Swapping residues in a nanobody against a Brevibacterium hydrolase

The target is an SGNH/GDSL hydrolase family protein from Brevibacterium: MKELDLTSRATWVFTGDSITQGVFHTYGSRSWVELVSEQVRWELRRVQDIVINSGVSAWTALEINADFEYLVGRFNPQVLNVSLGTNDALDGESGLTNFQRRLAEIVQQGHGIRATVVLHTPVLVMPDAPVPRRKWMTAYAEAIRNVAEAEDALLVDHEQHWRQHFGAEAPTAWMDDSTHPNAVGHRHIAEITLQALRLGSLREPF

The starting nanobody, numbered sequentially along its chain: QVQLQESGGGLVQAGGSLRLSCAASGNSRAFLRMGWYRQAPGKEREFVAAISIIGYSNYADSVKGRFTISRDNAKNTVYLQMNSLKPEDTAVYYCASMLYDYWGQGTQVTVSS

In silico complex, binder last:
């Protein structure tokens, strides 16, 4: 199993959709990417590491795959985190084959620039989320797991962690709306990411 | 406050073409990804096509090569060009802001043999 190579300074890219972009839904609190960045750069004393967030609201594997050089490649990352599935699932059953192929191509492009690729499954959604998303997100999470295994990428399995905690549905307390985590939800995304990548634990909040 | 209004449906012979339009108004963030779904009598609503604000599109396998989704961002309008229509394409077609569960009222497409 691959592990992060942190023997020298690194550029990190986090890409994906609105949950990676992390604007608005935390009302000024740090997003999960910002929490991971602070942990790496401050708490782990990797002061020269650079963290780049190229998440774009509404994006899917189609957009990330098609625009990989702009969103990822030009930054020459050593670590590439890809978090997708929440919007891809809106394409339902008929979108699964394309999603799996495009995600595999994203991993291959990351490996082609010598990055370590980390795939993230999506978090859960609330019962009132759009029906195609609610119905199909589990299948898309499984596609992500399959791509991580087939393409030898690291996996951070948020879907499984949230499911083990809450069952099939996201808790209201962690969500800003039916789909987007709030600040509490973002903190949990960060904690699971740090645990899975062996980057320590977040500090206790005030 | 999002409104979606479909137009362009109708009756057409198999092999014919139709162009659907969806005029959108309201919060522009709701329009970052737009799409079309359809629902035939007695069936579940199914995905047809989607398009991002920068023009990348995705299609269900059953319509790929025959249907083209496009958008005019200056007009906040999404189009579905439907060519080589088949009786199996008969359905109510819905425009959607897929991120936020906003739906139009639907427009009927009927393809006669």
């Amino acid at each position: 199993m691959k592990e992060l190579d942190l023997t020298s300074r690194a550029t990190w890219v986090f890409t994906g959709d609105s949950i990676t972009q992390g604007v608005f839904h935390t009302y000024g609190s740090r997003s999960w990417v910002e929490l991971v960045s602070e942990q790496v750069r401050w708490e782990l004393r990797r002061v020269q590491d650079i963290v780049i967030n190229s998440g774009v609201s509404a994006w899917t594997a189609l957009e990330i795959n098609a625009d990989f050089e702009y969103l990822v490649g030009r930054f020459n990352p050593q670590v590439l985190n890809v978090s997708l599935g929440t919007n891809d699932a809106l394409d339902g059953e008929s979108g699964l084959t394309n999603f799996q192929r495009r995600l595999a191509e994203i991993v291959q492009q990351g490996h082609g620039i010598r990055a370590t690729v980390v795939l993230h499954t999506p978090v859960l959604v609330m019962p009132d989320a759009p029906v195609p998303r609610r119905k199909w997100m589990t299948a898309y999470a499984e596609a992500i797991r399959n791509v991580a295994e087939a393409e030898d990428a690291l996996l951070v399995d948020h879907e499984q962690h949230w499911r083990q905690h809450f069952g099939a549905e996201a808790p209201t307390a962690w969500m800003d709306d039916s789909t987007h985590p709030n600040a509490v939800g973002h903190r949990h995304i960060a904690e699971i990411t740090l645990q899975a990548l062996r980057l320590g634990s977040l500090r206790e909040p005030f | 406050q999002v409104q979606l209004q479909e137009s362009g449906g109708g009756l057409v012979q198999a092999g014919g073409s139709l162009r659907l339009s969806c005029a959108a108004s309201g919060n522009s963030r709701a329009f970052l990804r737009m799409g079309w779904y359809r629902q035939a009598p007695g069936k579940e609503r199914e995905f047809v096509a989607a398009i991002s604000i920068i023009g990348y599109s995705n299609y269900a396998d059953s319509v790929k090569g025959r249907f083209t989704i496009s958008r005019d961002n200056a007009k906040n309008t999404v189009y579905l060009q439907m060519n080589s229509l088949k009786p199996e394409d008969t359905a109510v077609y819905y425009c959607a802001s897929m991120l936020y569960d906003y739906w139009g009222q639907g427009t009927q497409v009927t393809v006669s043999s």

Nothing here is measured in an assay: every structure and every effect on binding is a model's prediction.

Q: In the binder's CDR2, S52 rests against target E63 and I54 against target W59. Is the S52→A/I54→K variant predicted to bind worse than the starting design, our first template?

A: Yes, worse, and the template stays. The model cannot place the variant reliably, so there are no new contacts to read. Alanine removes a hydroxyl and lysine adds a charge, but this pair cannot tell us which matters.

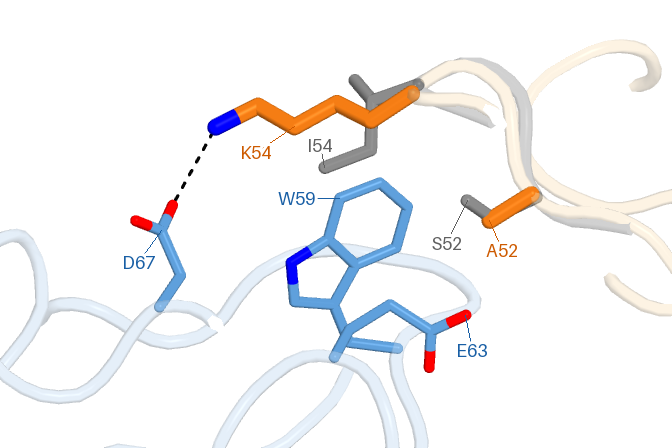
S52→A/I54→K near target W59, E63 and D67, with old side chains in gray, new ones in orange and target residues in blue. Each close-up shows one of several predicted models, with close polar atoms joined by dashes; a bond that most other predictions lack is treated as absent in the text.

Q: Binder R33, in CDR1, forms a salt bridge with target D91, while Y56, in CDR2, lies against target L62, E63 and A66. What does R33→L/Y56→D do to predicted affinity?

A: It lowers it sharply, and the variant is dropped. No dependable pose emerges. Leucine cannot make the salt bridge, and aspartate would bring a negative charge near target E63; either could be responsible.

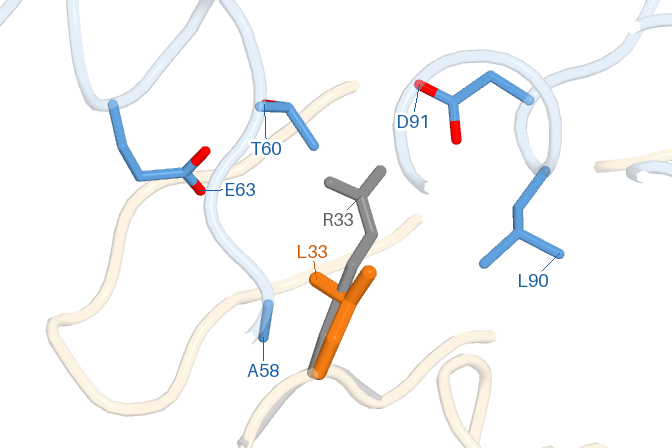
R33→L, overlaid on the template's pose, with target A58, T60, E63, L90 and D91.

Q: Suppose R33→V is introduced alone, replacing the binder's partner for target D91. What happens to predicted binding?

A: It falls steeply, again without a trustworthy pose, so R33 stays. This swap isolates the position: a short, nonpolar side chain probably leaves the target's acid without the positive charge that anchors the complex.

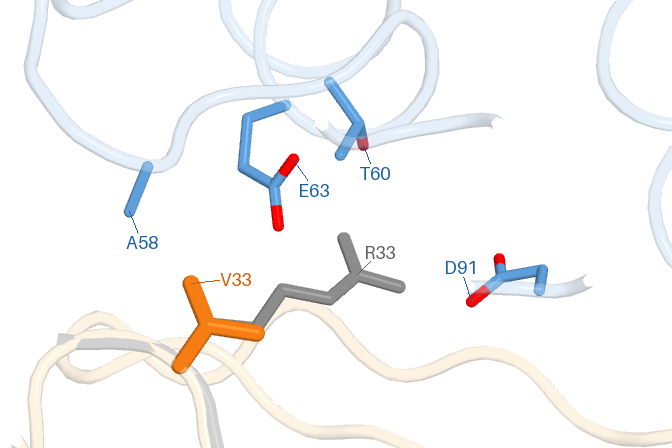
R33→V, overlaid on the template's pose, with target A58, T60, E63 and D91.

Q: Binder Y56 covers target L62, E63 and A66. Is the Y56→H variant predicted to bind worse than the template?

A: No, they are comparable, and the template is unchanged. Histidine still meets L62 and E63 but misses A66, and binder L32 loses touch with target S57. A smaller ring apparently covers enough of this helical surface.

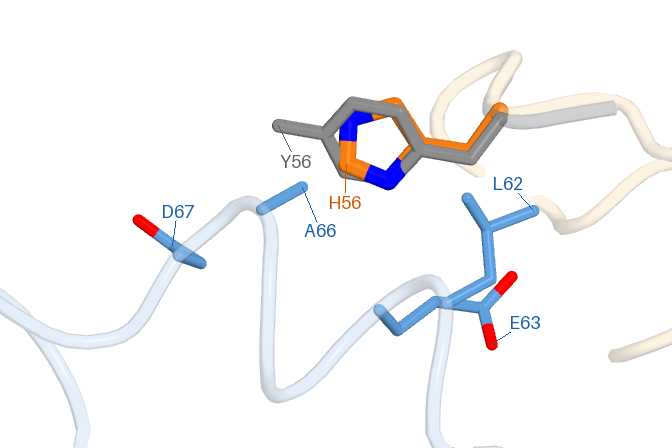
Y56→H with target L62, E63, A66 and D67.

Q: In CDR3, binder M98 sits against target L90 and L99 against target A58. What does M98→K/L99→D do to modelled affinity?

A: It raises it, and this variant becomes the template. K98 has no lasting contact, D99 only grazes target A58, N87, L90, R133 and H180, and binder R33 gains target T60. The largely polar surroundings may suit aspartate, but such faint contacts do not explain the gain.

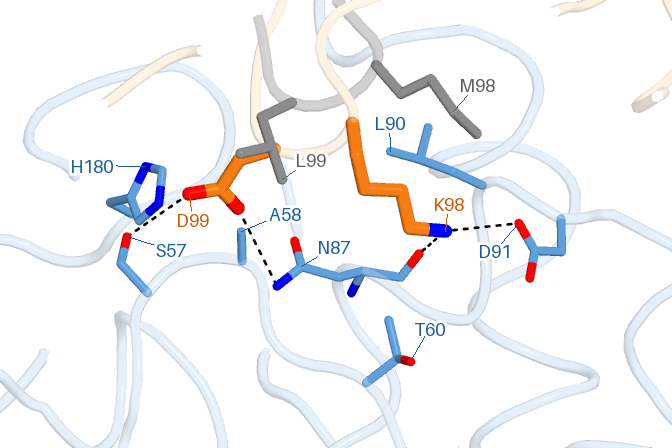
M98→K/L99→D with target S57, A58, T60, N87, L90, D91 and H180.

Q: Now I54→K is made by itself, where the binder's isoleucine leans on target W59. What happens to predicted binding?

A: It increases, and K54 is carried forward. Lysine keeps the W59 contact and adds a salt bridge to target D67, probably because its long carbon chain can lie along the ring while its tip reaches the acid. This casts suspicion on S52→A in the first variant, although the template has since changed.

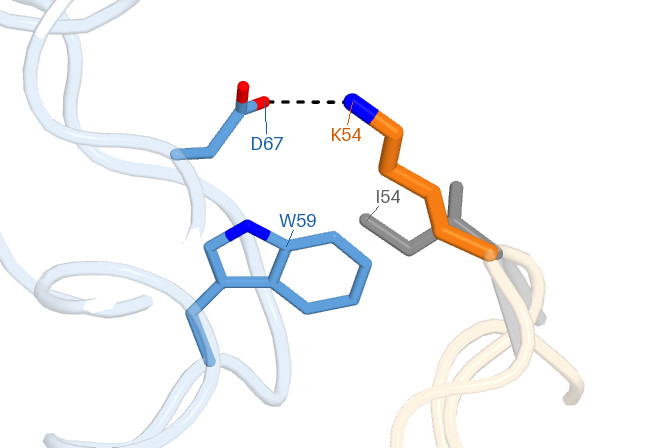
I54→K with target W59 and D67.

Q: Binder L32 touches target S57, and binder S52 touches W59 and E63. In the current model, binder D99 lies against target S57 and A58 and hydrogen-bonds to S18, H180 and the A58 backbone. Binder D101 meets target P130, pairs with R133 and hydrogen-bonds to S178 and T179. Is L32→H/S52→Q/D99→N/D101→Q predicted to bind worse than the template?

A: Yes, far worse, and it is discarded. The model finds no convincing placement. Neutralizing both CDR3 acids could weaken their polar network, but the swaps at 32 and 52 may also contribute.

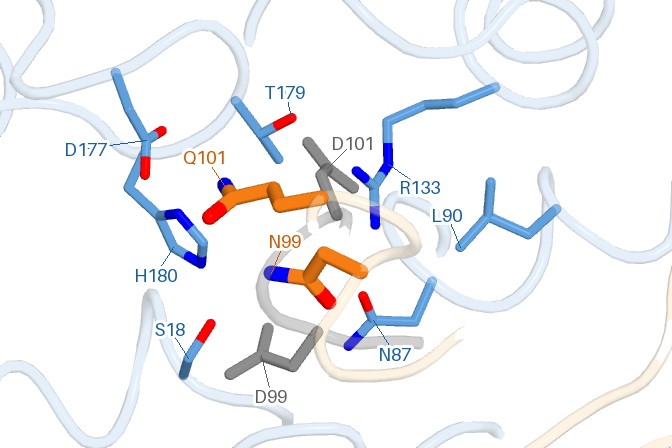
D99→N/D101→Q, overlaid on the template's pose, with target S18, N87, L90, R133, D177, T179 and H180.

Q: Binder R29, in CDR1, makes no consistent contact with the target. What does R29→L do to predicted affinity?

A: It lowers it greatly, leaving no reliable pose, so R29 stays. Contacts do not explain this. Arginine may support the loop's shape or favor the acidic target from a distance.

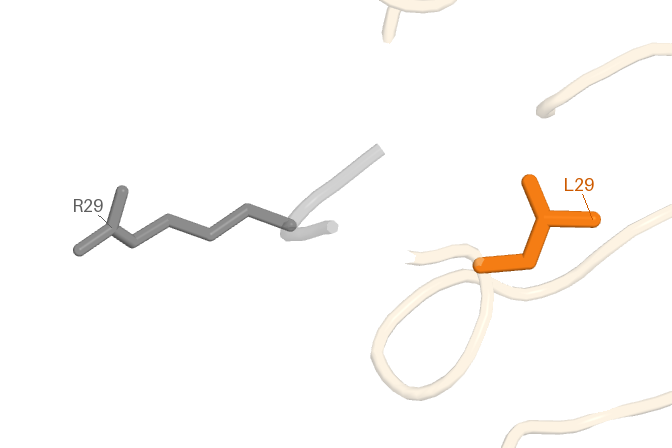
R29→L, overlaid on the template's pose, with no target residue near enough to draw.

Q: Binder K54 contacts target W59 and D67, binder S57 brushes target L62, binder N58 hydrogen-bonds to target D91, and binder Y100 skims target H25 and S57. What happens to predicted binding with K54→R/S57→D/N58→D/Y100→G?

A: It increases, and all four swaps enter the template. R54 keeps the D67 salt bridge, D57 still brushes L62, and G100 lightly meets target L90 and P130. D58 rests on L62 and forms a salt bridge with target R102. That new pair may outweigh D58's closeness to the like-charged D91 and the loss of binder D101's bridge to target R133, though no swap is isolated.

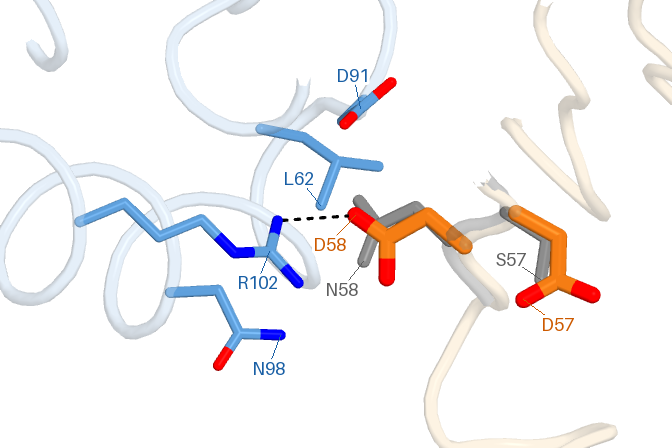
S57→D/N58→D with target L62, D91, N98 and R102.

Q: Binder D57 grazes target L62, D58 pairs with target R102, and G100 is lightly against target L90 and P130. Binder D99 now hydrogen-bonds to target S18, N87 and the A58 backbone, and through its own backbone to R133. Is D57→S/D58→N/D99→L/G100→Y predicted to bind worse than the template?

A: Yes, much worse, so the template stands. Binder S57 still grazes L62, N58 bonds to target D91, L99 lies against target S57 and A58, and Y100 finds no stable partner. Losing both the R102 salt bridge and D99's hydrogen bonds is a plausible cause.

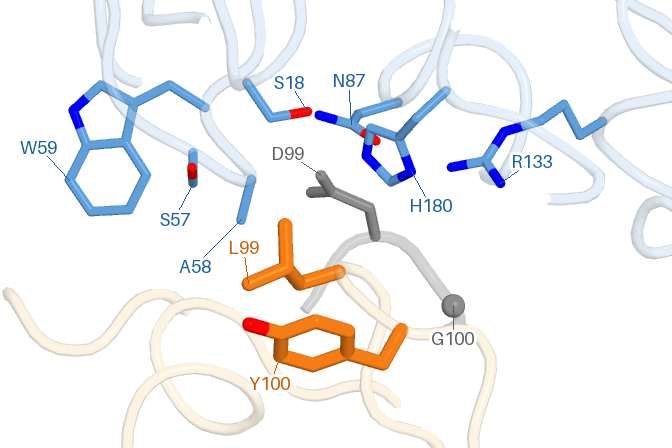
D99→L/G100→Y with target S18, S57, A58, W59, N87, R133 and H180.

Q: Binder L32 contacts target S57, I53 skims target W59, D58 pairs with target R102, and K98 just reaches target A58. What does L32→R/I53→T/D58→E/K98→D do to computed affinity?

A: It lowers it substantially, and none is kept. R32 bonds to the target S57 backbone and meets W59, T53 still skims W59, and D98 rests on A58. E58 retains the R102 bridge and adds a hydrogen bond to target N98. These contacts look favorable and do not account for the loss.

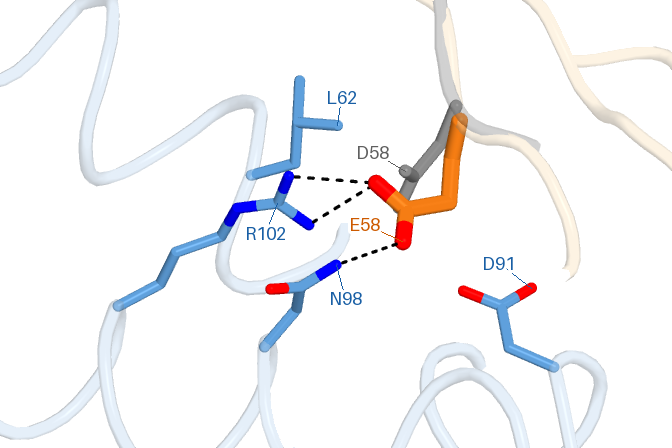
D58→E with target L62, D91, N98 and R102.

Q: Binder R54 pairs with target D67, and binder D99 hydrogen-bonds to target S18, N87, A58 and R133. What happens to predicted binding with R54→A/D99→S?

A: It drops heavily, and the template remains. A54 only brushes target W59. S99 touches target N87 and L90 and keeps the backbone bond to R133, but loses the other hydrogen bonds. Both side chains are probably too short, and uncharged, to replace the originals.

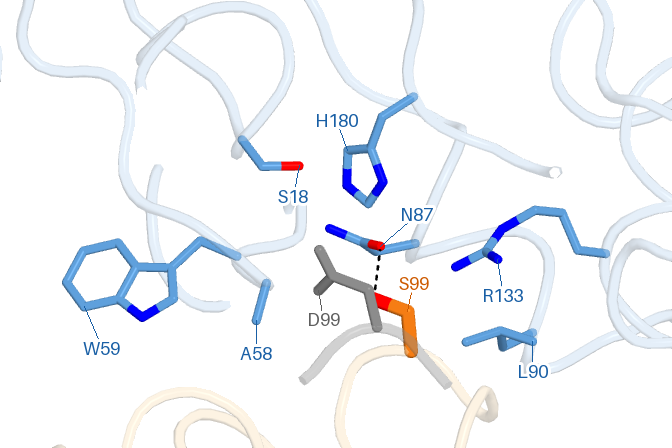
D99→S with target S18, A58, W59, N87, L90, R133 and H180.

Q: Binder D57 makes only glancing contact with target L62, while D99 holds its hydrogen bonds around target S18 and N87. Is D57→T/D99→L predicted to bind worse than the template?

A: Yes, far worse, and it is set aside. T57 sits much as D57 does, whereas L99 merely grazes target S57, and binder Y37 and W103 lose target P132 and P130, respectively. Every variant that replaces D99 fares badly, suggesting that this site favors aspartate, although each also carries other swaps.

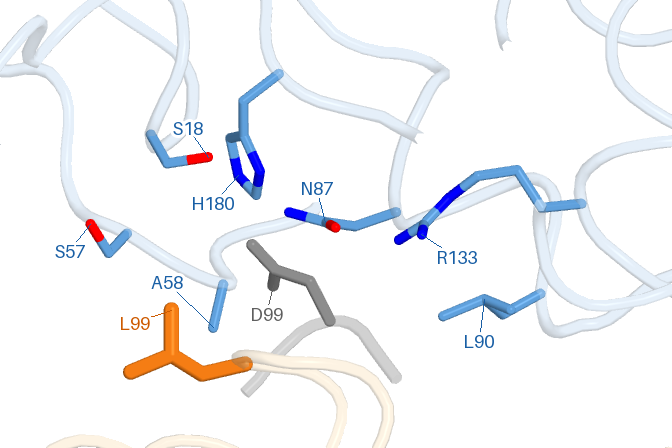
D99→L with target S18, S57, A58, N87, L90, R133 and H180.

Q: Binder K98 has just a light contact with target A58. What does K98→I do to predicted affinity?

A: It raises it, and I98 joins the template. Isoleucine nestles against target N87 and L90, and its backbone takes over D99's hydrogen bond to target R133. Binder D101 also engages target P130, R133 and T179. A branched, nonpolar side chain likely suits L90 better and helps seat CDR3.

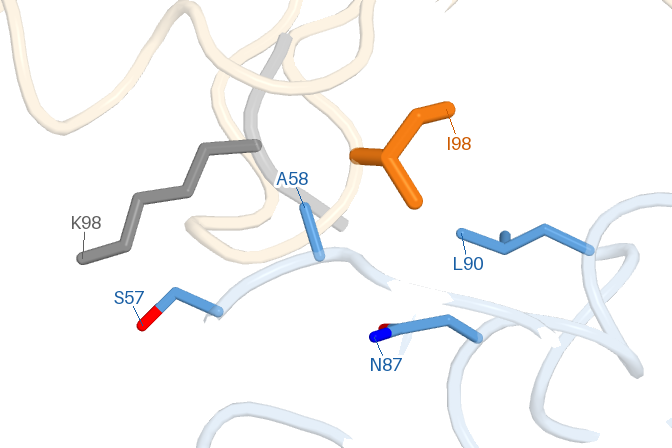
K98→I with target S57, A58, N87 and L90.

Q: Binder L32 rests on target S57 and W59, and binder D58 lies against target L62, near D91 and paired with R102. What happens to predicted binding with L32→I/D58→N?

A: It decreases sharply, so both swaps are dropped. I32 keeps its contacts and adds target A58, while N58 hydrogen-bonds to D91 and R102. The salt bridge may be worth more than these neutral bonds, even with a like charge nearby, but an effect of I32 cannot be excluded.

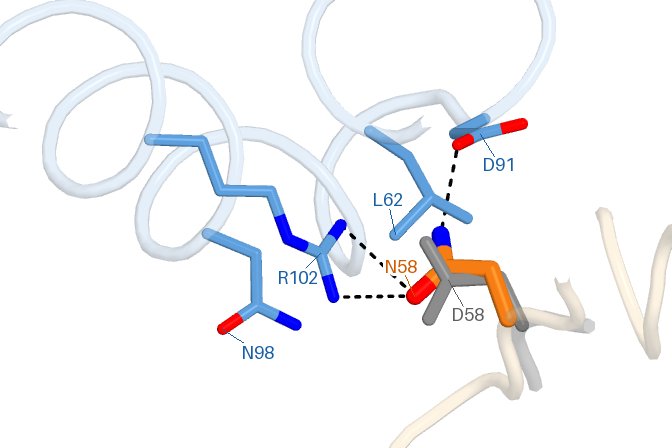
D58→N with target L62, D91, N98 and R102.

Q: Binder R33 now touches target T60 and forms salt bridges with both E63 and D91, while binder Y56 covers target L62, E63 and A66. Is R33→K/Y56→P predicted to bind worse than the template?

A: Yes, worse, and the template is retained. K33 bonds to T60 and pairs with E63 but loses D91. P56 keeps L62 and A66 but loses E63, as does binder S52. Arginine's broad tip probably spans the two acids better than lysine's, though proline may also distort CDR2.

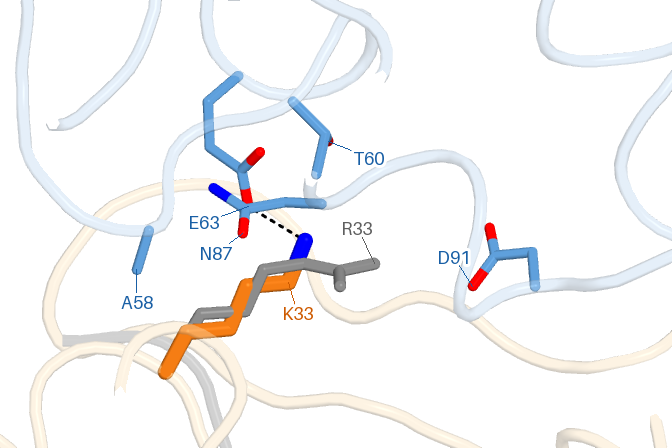
R33→K with target A58, T60, E63, N87 and D91.

The best design carries I54→R/S57→D/N58→D/M98→I/L99→D/Y100→G. It is predicted to bind far better than the start, with a confidently modelled interface.

Its sequence is: QVQLQESGGGLVQAGGSLRLSCAASGNSRAFLRMGWYRQAPGKEREFVAAISIRGYDDYADSVKGRFTISRDNAKNTVYLQMNSLKPEDTAVYYCASIDGDYWGQGTQVTVSS

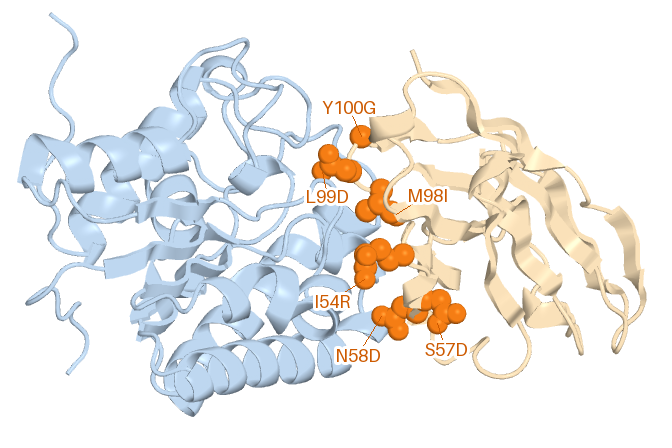
The final complex, with the target in pale blue, the binder in pale orange and side chains that differ from the start as orange spheres.

The predictions favor a binder that matches the target's charges: arginine at 33 for target E63 and D91, a long positive side chain at 54 for W59 and D67, and aspartate at 58 for R102. In CDR3 they favor isoleucine at 98 against target N87 and L90, and aspartate at 101 beside R133 and T179. Aspartate also looks preferable at 99, though its hydrogen bonds vary between models and it ends up simply resting on target S57 and A58.

Around these, the modelled interface uses binder L32 and S52 against target W59, and a ring at 56, tyrosine or histidine, over L62 and E63. The framework takes part too, with binder Y37 on target L90 and P132, E44 paired with K135, R45 bonded to the V131 backbone, F47 on D91 and W103 on P130. The clearest things to avoid are nonpolar replacements for R33 and leucine in place of R29, despite that arginine's lack of steady contact. Changing S52 or neutralizing the acids at 58, 99 and 101 also looks unfavorable, but that evidence comes only from combined swaps.